Designing a minibinder against NfuA

A phenylalanine sits on a beta strand of NfuA, a bacterial Fe/S biogenesis protein, just after a slim glycine-serine-glycine stretch. Around it lie more strands, a helix and a mix of oily and charged side chains. This is the site for our 88-residue minibinder.

Target sequence: MLTITEAAEKKIAELVTESEKPVKGLRIGARLDPAQQVDYKLAFIADDQIADDDQIANFAGFDVYMDPDSADLLAEARVDYVDGLMGSGFKIERPRKMPAHLSGPVAEAVHRVIETQVNPGVASHGGVVTLVDVKDNKVFIQMGGGCQGCGQADVTLRDGIVRMIQEAVPEIDEVVDATDHASGENPYYQ

Starting binder: SRERARRYGEEVKRRLERRYGRRVRTRVKEVVKKGKRYLVVEVYMEMEFGFMKIADLVLDEKGRLTLILSLRNGYAYLDDELLDFFLN

In silico complex, binder last:
């Protein structure tokens, strides 16, 4: 089930209550792209922006509307409202698991370094790295998020990711970037 | 109208640049979906290694503006200034 922290629930309820516009609730959208990472969108919507097949989650002071595909992806998600160095904002997270076809100590070590070192580092720059495969001493990854909008940043970030993985898992002799940047569907154009 | 979308983008850019001291870039594009036309103002903010999309402002045929906050990979924030601009 989608969960919303007390802080986020309070903030959303305040925004809805204090809005001068007729806000009915919050639409949360989620899409899984080819890199198997999830992109989230939040929108405050009016009554006539609710779809007949929306799934609804009720909270104190507002409802959340999700299209069916998004509802499936959001079932394990957690919404929070956090204070950061750049200001306050919303954060949505899903637990990440190692790809089901991978096993063994090298794959586990690679997964661990990606989730505990690589992803925290790239998240500060708006990015994320997804483990795709580990075989023949090679790691296959996909990169997503904001770092894909600049060619120079992509190269520098990629080199840093490669270094982090190889330093943590010396058995890896190559890191392959399999990223594909396809446009995602926006549910608010409907 | 496209002029209206441009004005929304310039106002959002001005507010965000004032609040955060970072460069903001906007881009207006037209999207047609299920026979309806939308003008989308993509809003990007400059980060250490480049511009990151943080929001879309979607203007529909009725003139209604919808703010869509981007939380790519679950790691993003958006502050009260942009929300206040949109909601009030």

All structures and binding effects here are computed, and none is measured. Each mutant is made from, and compared with, the best design so far: the current lead. Substitutions are always in the binder.

1. Problem: Is the L69->D, L71->Y mutant a weaker or stronger partner for the target? Solution: Far weaker, the prediction says. In the starting design, these fourth-strand leucines pair their backbones with target L42 and Y40, respectively. Both touch target L42, and binder L71 also nestles against target Y40, F90, K91 and I92. The mutant cannot be placed reliably, so its contacts are unknown. A charge and a bulky ring probably suit this oily surface poorly, though their effects cannot be separated. The starting design stays.

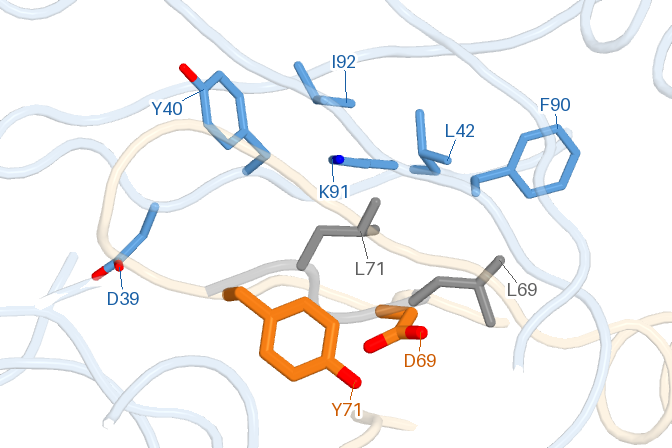
L69->D and L71->Y laid onto the earlier pose, with old side chains in gray, new ones in orange and target D39, Y40, L42, F90, K91 and I92 in blue. Here and below, any dashes link polar atoms that lie close in one sampled model; only those that persist from model to model count as bonds in the text.

2. Problem: Is the effect of F86->L on predicted affinity positive, negative, or null? Solution: Positive, and this mutant becomes the current lead. Position 86, in the binder's second helix, makes a backbone hydrogen bond to target K21 with either side chain. The smaller leucine may fit more comfortably, but the unchanged contact does not explain the gain.

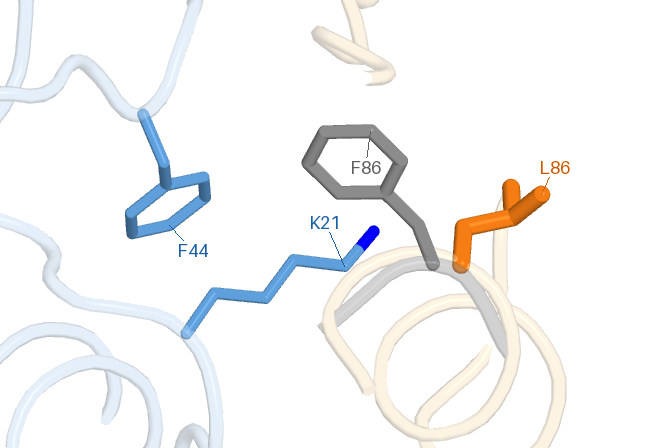
F86->L beside target K21 and F44.

3. Problem: Would D56->Y with L83->V be expected to make binding worse or better? Solution: Worse, so neither is kept. On the binder's third strand, D56 hydrogen-bonds to target N186, whereas tyrosine only grazes target K41. In the second helix, valine still touches target L15, as binder L83 does. The binder shifts, and its R72 loses a salt bridge to target D33. Either the missing hydrogen bond or the shorter oily side chain could be responsible.

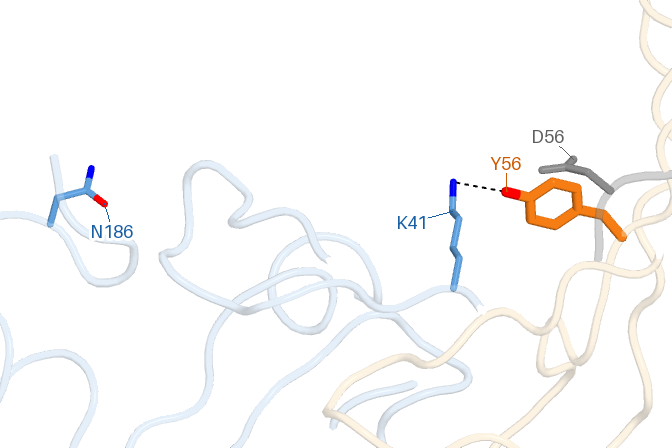
D56->Y with target K41 and N186.

4. Problem: Does A76->S make a weaker or stronger partner? Solution: Stronger, as modelled, and the serine is carried forward. This binder loop residue already pairs its backbone with target F90, the phenylalanine beside the glycine-rich stretch. Serine keeps that bond and adds one to the F90 backbone. Its small hydroxyl plausibly secures the pairing, even though binder R22 and L71 lose touch with target M86 and K41, respectively.

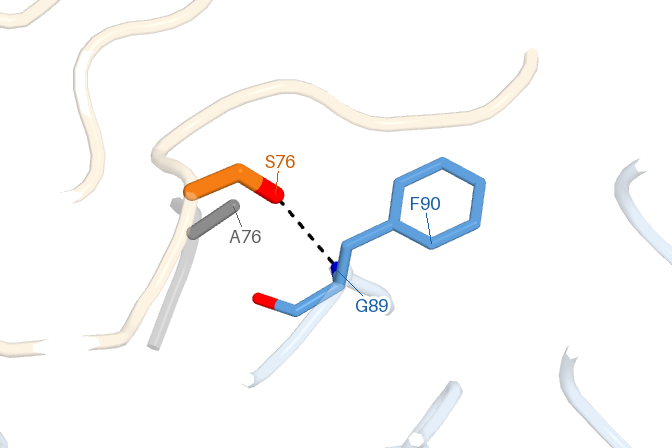
A76->S next to target G89 and F90.

5. Problem: Is the computed effect of R72->K plus Y75->F on affinity positive, negative, or null? Solution: Positive, and both loop substitutions join the current lead. Arginine forms a salt bridge with target D33 and leans on target D39, while lysine bridges directly to D39. Phenylalanine keeps tyrosine's contact with target V82 and also lies against target S88 and G89, perhaps settling closer without the hydroxyl. Binder E48 gains contact with target H125 too. Neither substitution can claim the gain alone.

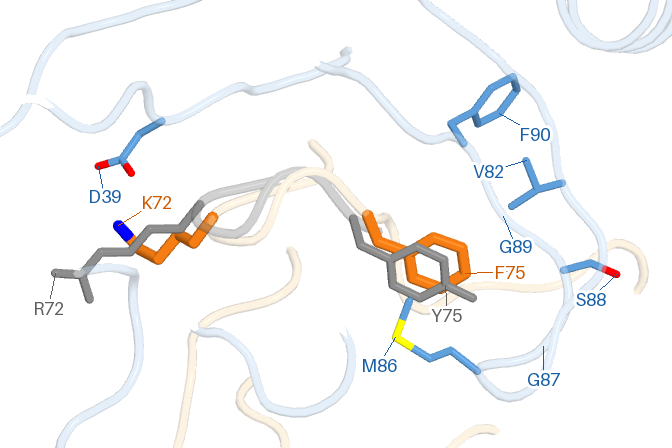
R72->K and Y75->F among target D39, V82, S88, G89 and their neighbours.

6. Problem: Hypothetically, would L87->K make this binder worse or better at binding? Solution: Worse, by prediction, so leucine stays. At the end of the second helix, it rests against target L15 and F44 and makes a backbone hydrogen bond to target S19. Lysine trades these for a salt bridge with target E18. Binder N88 and F75 also let go of target E20 and S88, although binder N73 gains contacts with target G126, G127 and V128. The new interactions apparently cannot replace the hydrophobic packing.

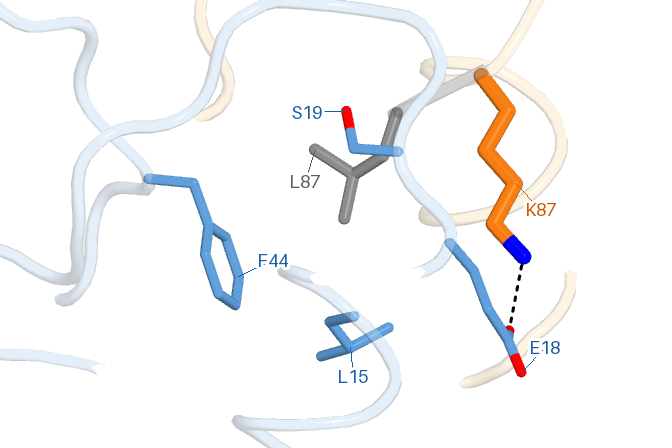
L87->K with target L15, E18, S19 and F44.

7. Problem: Is the F49->K mutant a weaker or stronger partner? Solution: Apparently neither, with predicted binding about the same. The binder's loop phenylalanine touches target H125, C147 and A153. Lysine finds no lasting partner, and neighbouring binder E48 loses its contact with target H125. That these losses cost so little suggests a peripheral patch. The current lead is unchanged.

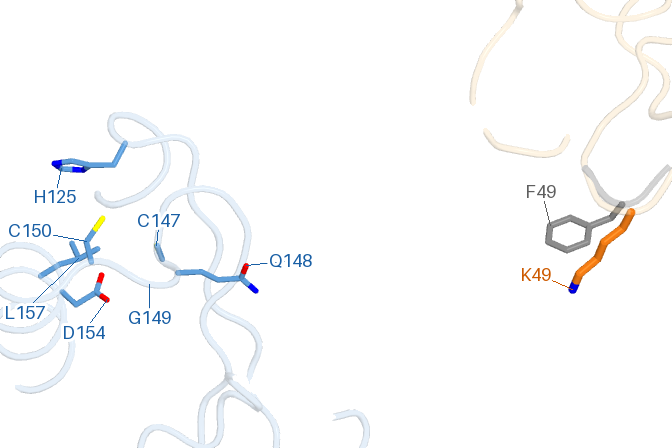
F49->K near target residues including H125, C147, D154 and L157.

8. Problem: Is the effect of F49->G on modelled affinity positive, negative, or null? Solution: Essentially null, and it is not adopted. Glycine removes the side chain altogether, replacing the ring's packing against target H125, C147 and A153 with glancing contacts to target G146 and D154. This supports the inference that the ring contributes little.

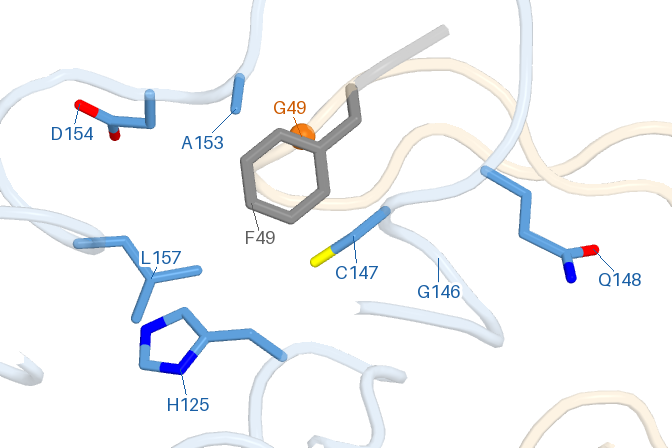
F49->G near target H125, G146, C147, A153 and D154.

9. Problem: Would K53->L with L67->V make predicted binding worse or better? Solution: Better, and both are carried forward. Position 53, on the binder's third strand, has no persistent target contact before or after. Position 67, on the fourth, only skims target L42, A43 and F44 either way. Elsewhere, binder Y20 and D80 gain packing against target G87 and Y81, binder L71 leaves target F90, and binder D84 nears the like-charged target E18. The local contacts offer no explanation, so the benefit may be indirect.

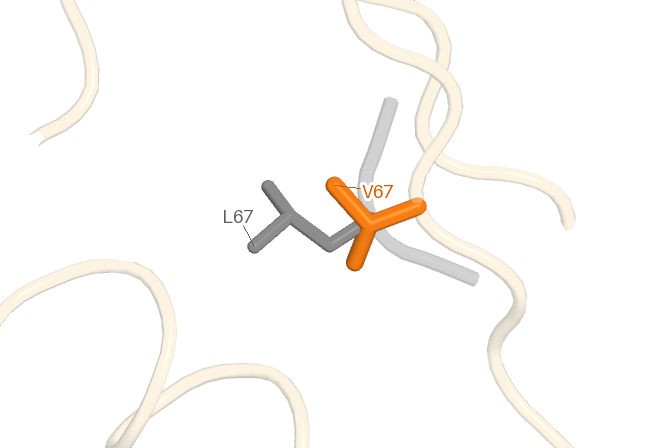
L67->V, with no target residue near enough to draw.

10. Problem: Is the N73->A, L86->K mutant a weaker or stronger partner? Solution: Much weaker, as computed, and it is dropped. The loop asparagine touches target G126, while alanine just brushes target A123. In the helix, lysine swaps the backbone bond to target K21 for packing and a salt bridge with target E20. The pose moves, and although binder K72 gains packing against target D39, binder Y20, L69 and F75 lose theirs with target G87, L42 and S88, respectively. Either substitution could drive the rearrangement.

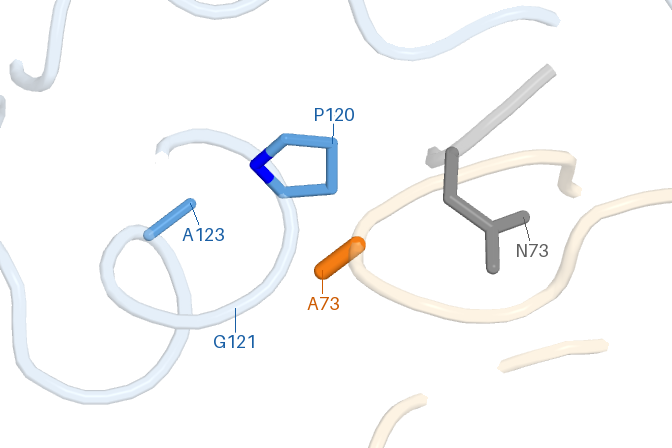
N73->A with target P120, G121 and A123, the old binder laid onto the new pose.

11. Problem: Is the predicted effect of D79->V on affinity positive, negative, or null? Solution: Strongly negative, so aspartate remains. It sits in the loop before the binder's second helix, against target S88, whereas valine holds no stable contact. Binder Y20, L69 and F75 lose the same packing as in mutant 10. New contacts from binder R22, D56 and L71 to target M86, K41 and F90 do not compensate. Aspartate often stabilizes the start of a helix, a job that branched, oily valine would probably do poorly here.

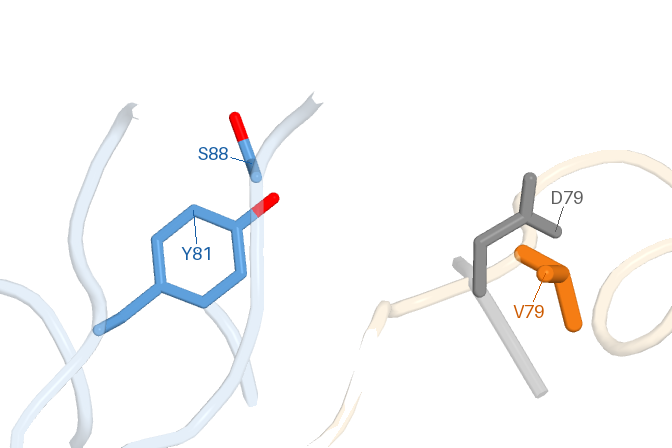
D79->V beside target Y81 and S88.

12. Problem: Would L87->K, now made in the updated lead, make binding worse or better? Solution: Far worse, the prediction says, and leucine stays again. Lysine once more exchanges contacts with target L15, F44 and S19 for a salt bridge to target E18. This time the binder shifts, losing packing at its Y20, L69 and F75 while its D56 and L71 pick up target K41 and F90. Seeing a loss in two backgrounds strengthens the case for an oily side chain here.

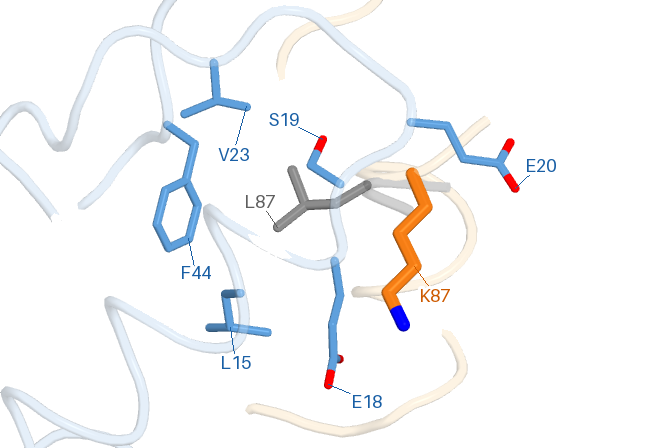
L87->K among target L15, E18, S19, E20, V23 and F44.

13. Problem: Does S76->L make a weaker or stronger partner? Solution: Far weaker, as modelled, so serine is retained. Leucine preserves the loop's backbone pairing with target F90 but loses serine's extra hydrogen bond and packing there. The pose changes, with the same gains and losses elsewhere as in mutant 12, plus a contact between binder F49 and target A153. Since serine also beats alanine, this position seems to favor a small hydrogen-bonding side chain.

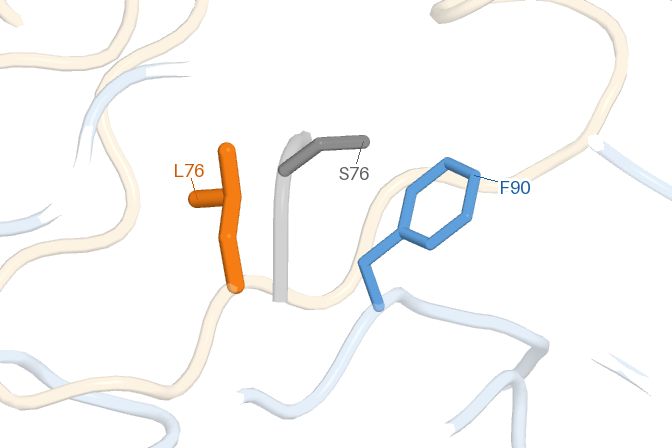
S76->L at target F90, the old binder laid onto the new pose.

14. Problem: Is the effect of M47->R plus F49->R on computed affinity positive, negative, or null? Solution: Roughly null, and neither is kept. In the current lead, neither second-strand M47 nor loop F49 holds on to the target. Binder R47 grazes target G146, while binder R49 touches target Q148 and makes a backbone hydrogen bond to target N186. Binder V67 also gains backbone pairing with target F44. Extra contacts need not improve a prediction.

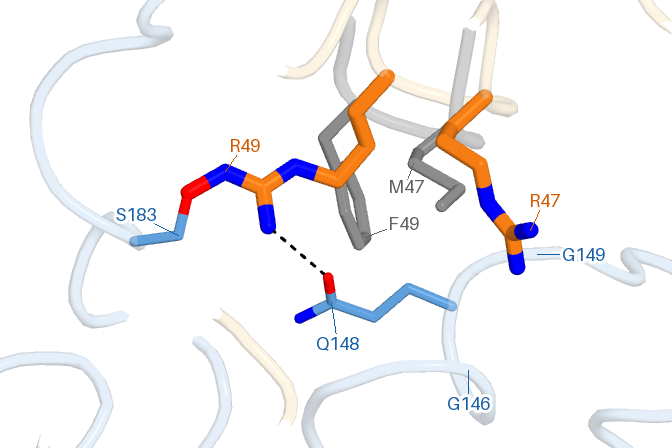
M47->R and F49->R near target G146, Q148, G149 and S183.

15. Problem: Would L78->R be expected to make binding worse or better? Solution: Much worse, so the current lead stands. This loop leucine only lightly touches target S88 and G89, while arginine reaches target M86. The binder moves, and its Y20, F75 and D79 lose packing against target G87 and S88, despite new contacts with target D39, K41 and F90. Leucine may help shape the loop, which would explain why such a light contact matters.

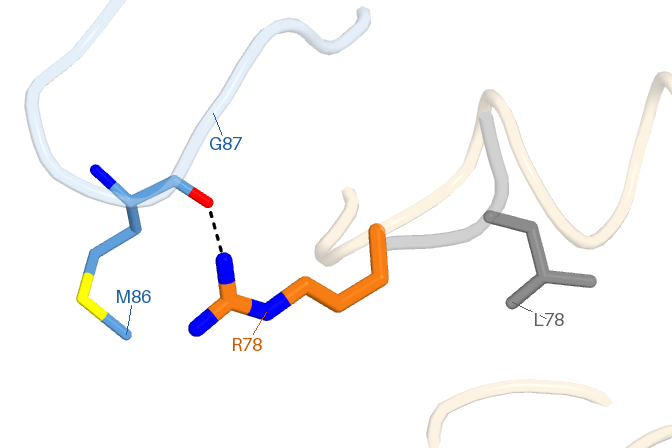
L78->R with target M86 and G87, the old binder laid onto the new pose.

16. Problem: Is the L83->K mutant a weaker or stronger partner? Solution: Weaker, by prediction, and it is not kept. From the second helix, leucine fits against target L15, F44 and F90. Lysine keeps target L15 and forms a salt bridge with target E18, but leaves both rings. Binder L69, F75 and S76 lose packing too, while binder F49 and D56 gain contacts. As at binder position 87, a charge seems poor payment for hydrophobic contact.

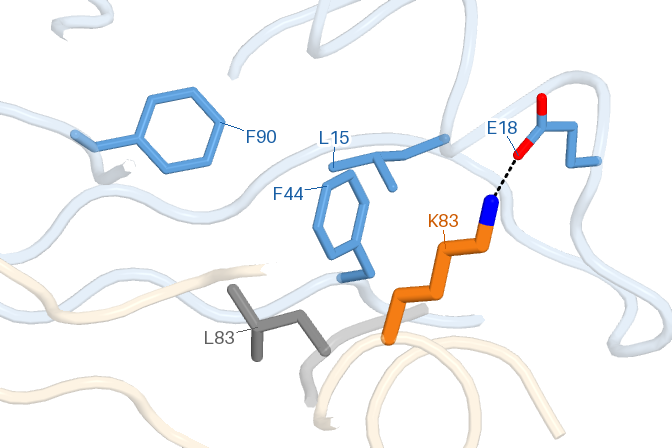
L83->K with target L15, E18, F44 and F90.

The best design overall is mutant 9, which carries K53->L, L67->V, R72->K, Y75->F, A76->S and F86->L. It is predicted to bind far better than the starting design, and its interface is modelled with confidence.

Final binder: SRERARRYGEEVKRRLERRYGRRVRTRVKEVVKKGKRYLVVEVYMEMEFGFMLIADLVLDEKGRLTVILSLKNGFSYLDDELLDFLLN

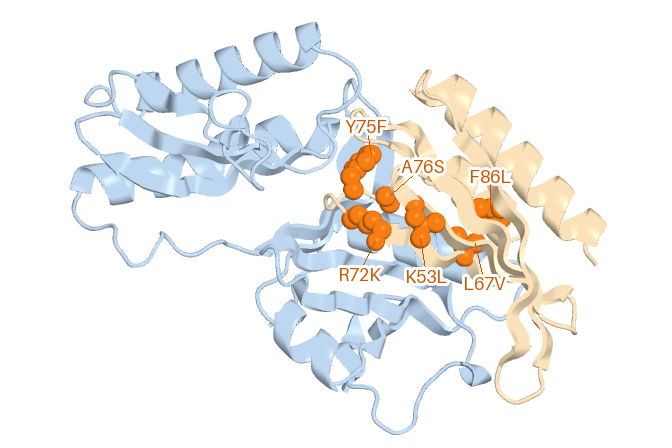
The whole final complex, with the target in pale blue, the binder in pale orange and the side chains that differ from the start as orange spheres.

So what does NfuA want from a binder? The predictions favor backbone pairing supported by hydrophobic packing. Binder L69 and L71 pair with target L42 and Y40 and cover the surrounding surface, while binder G74 and S76 pair with target I92 and F90. Binder position 76 does best with small, polar serine, and F75, introduced together with K72, lays a ring across target V82, S88 and G89. On the binder's second helix, leucines at 83 and 87 suit the oily patch around target L15 and F44, and the loop leading there favors L78 and D79. Salt bridges from binder R64 and D80 to target D48 and K11 also appear in the model, though no mutant tests them.

The predictions disfavor trading the helix leucines for lysines that reach target E18, putting leucine at binder position 76, arginine at 78 or valine at 79, and replacing L69 and L71 together with aspartate and tyrosine. Binder position 49 accepts very different side chains with little effect. Above all, the favored designs preserve the strand pairing, the loop along target F90 and the leucine packing beside it.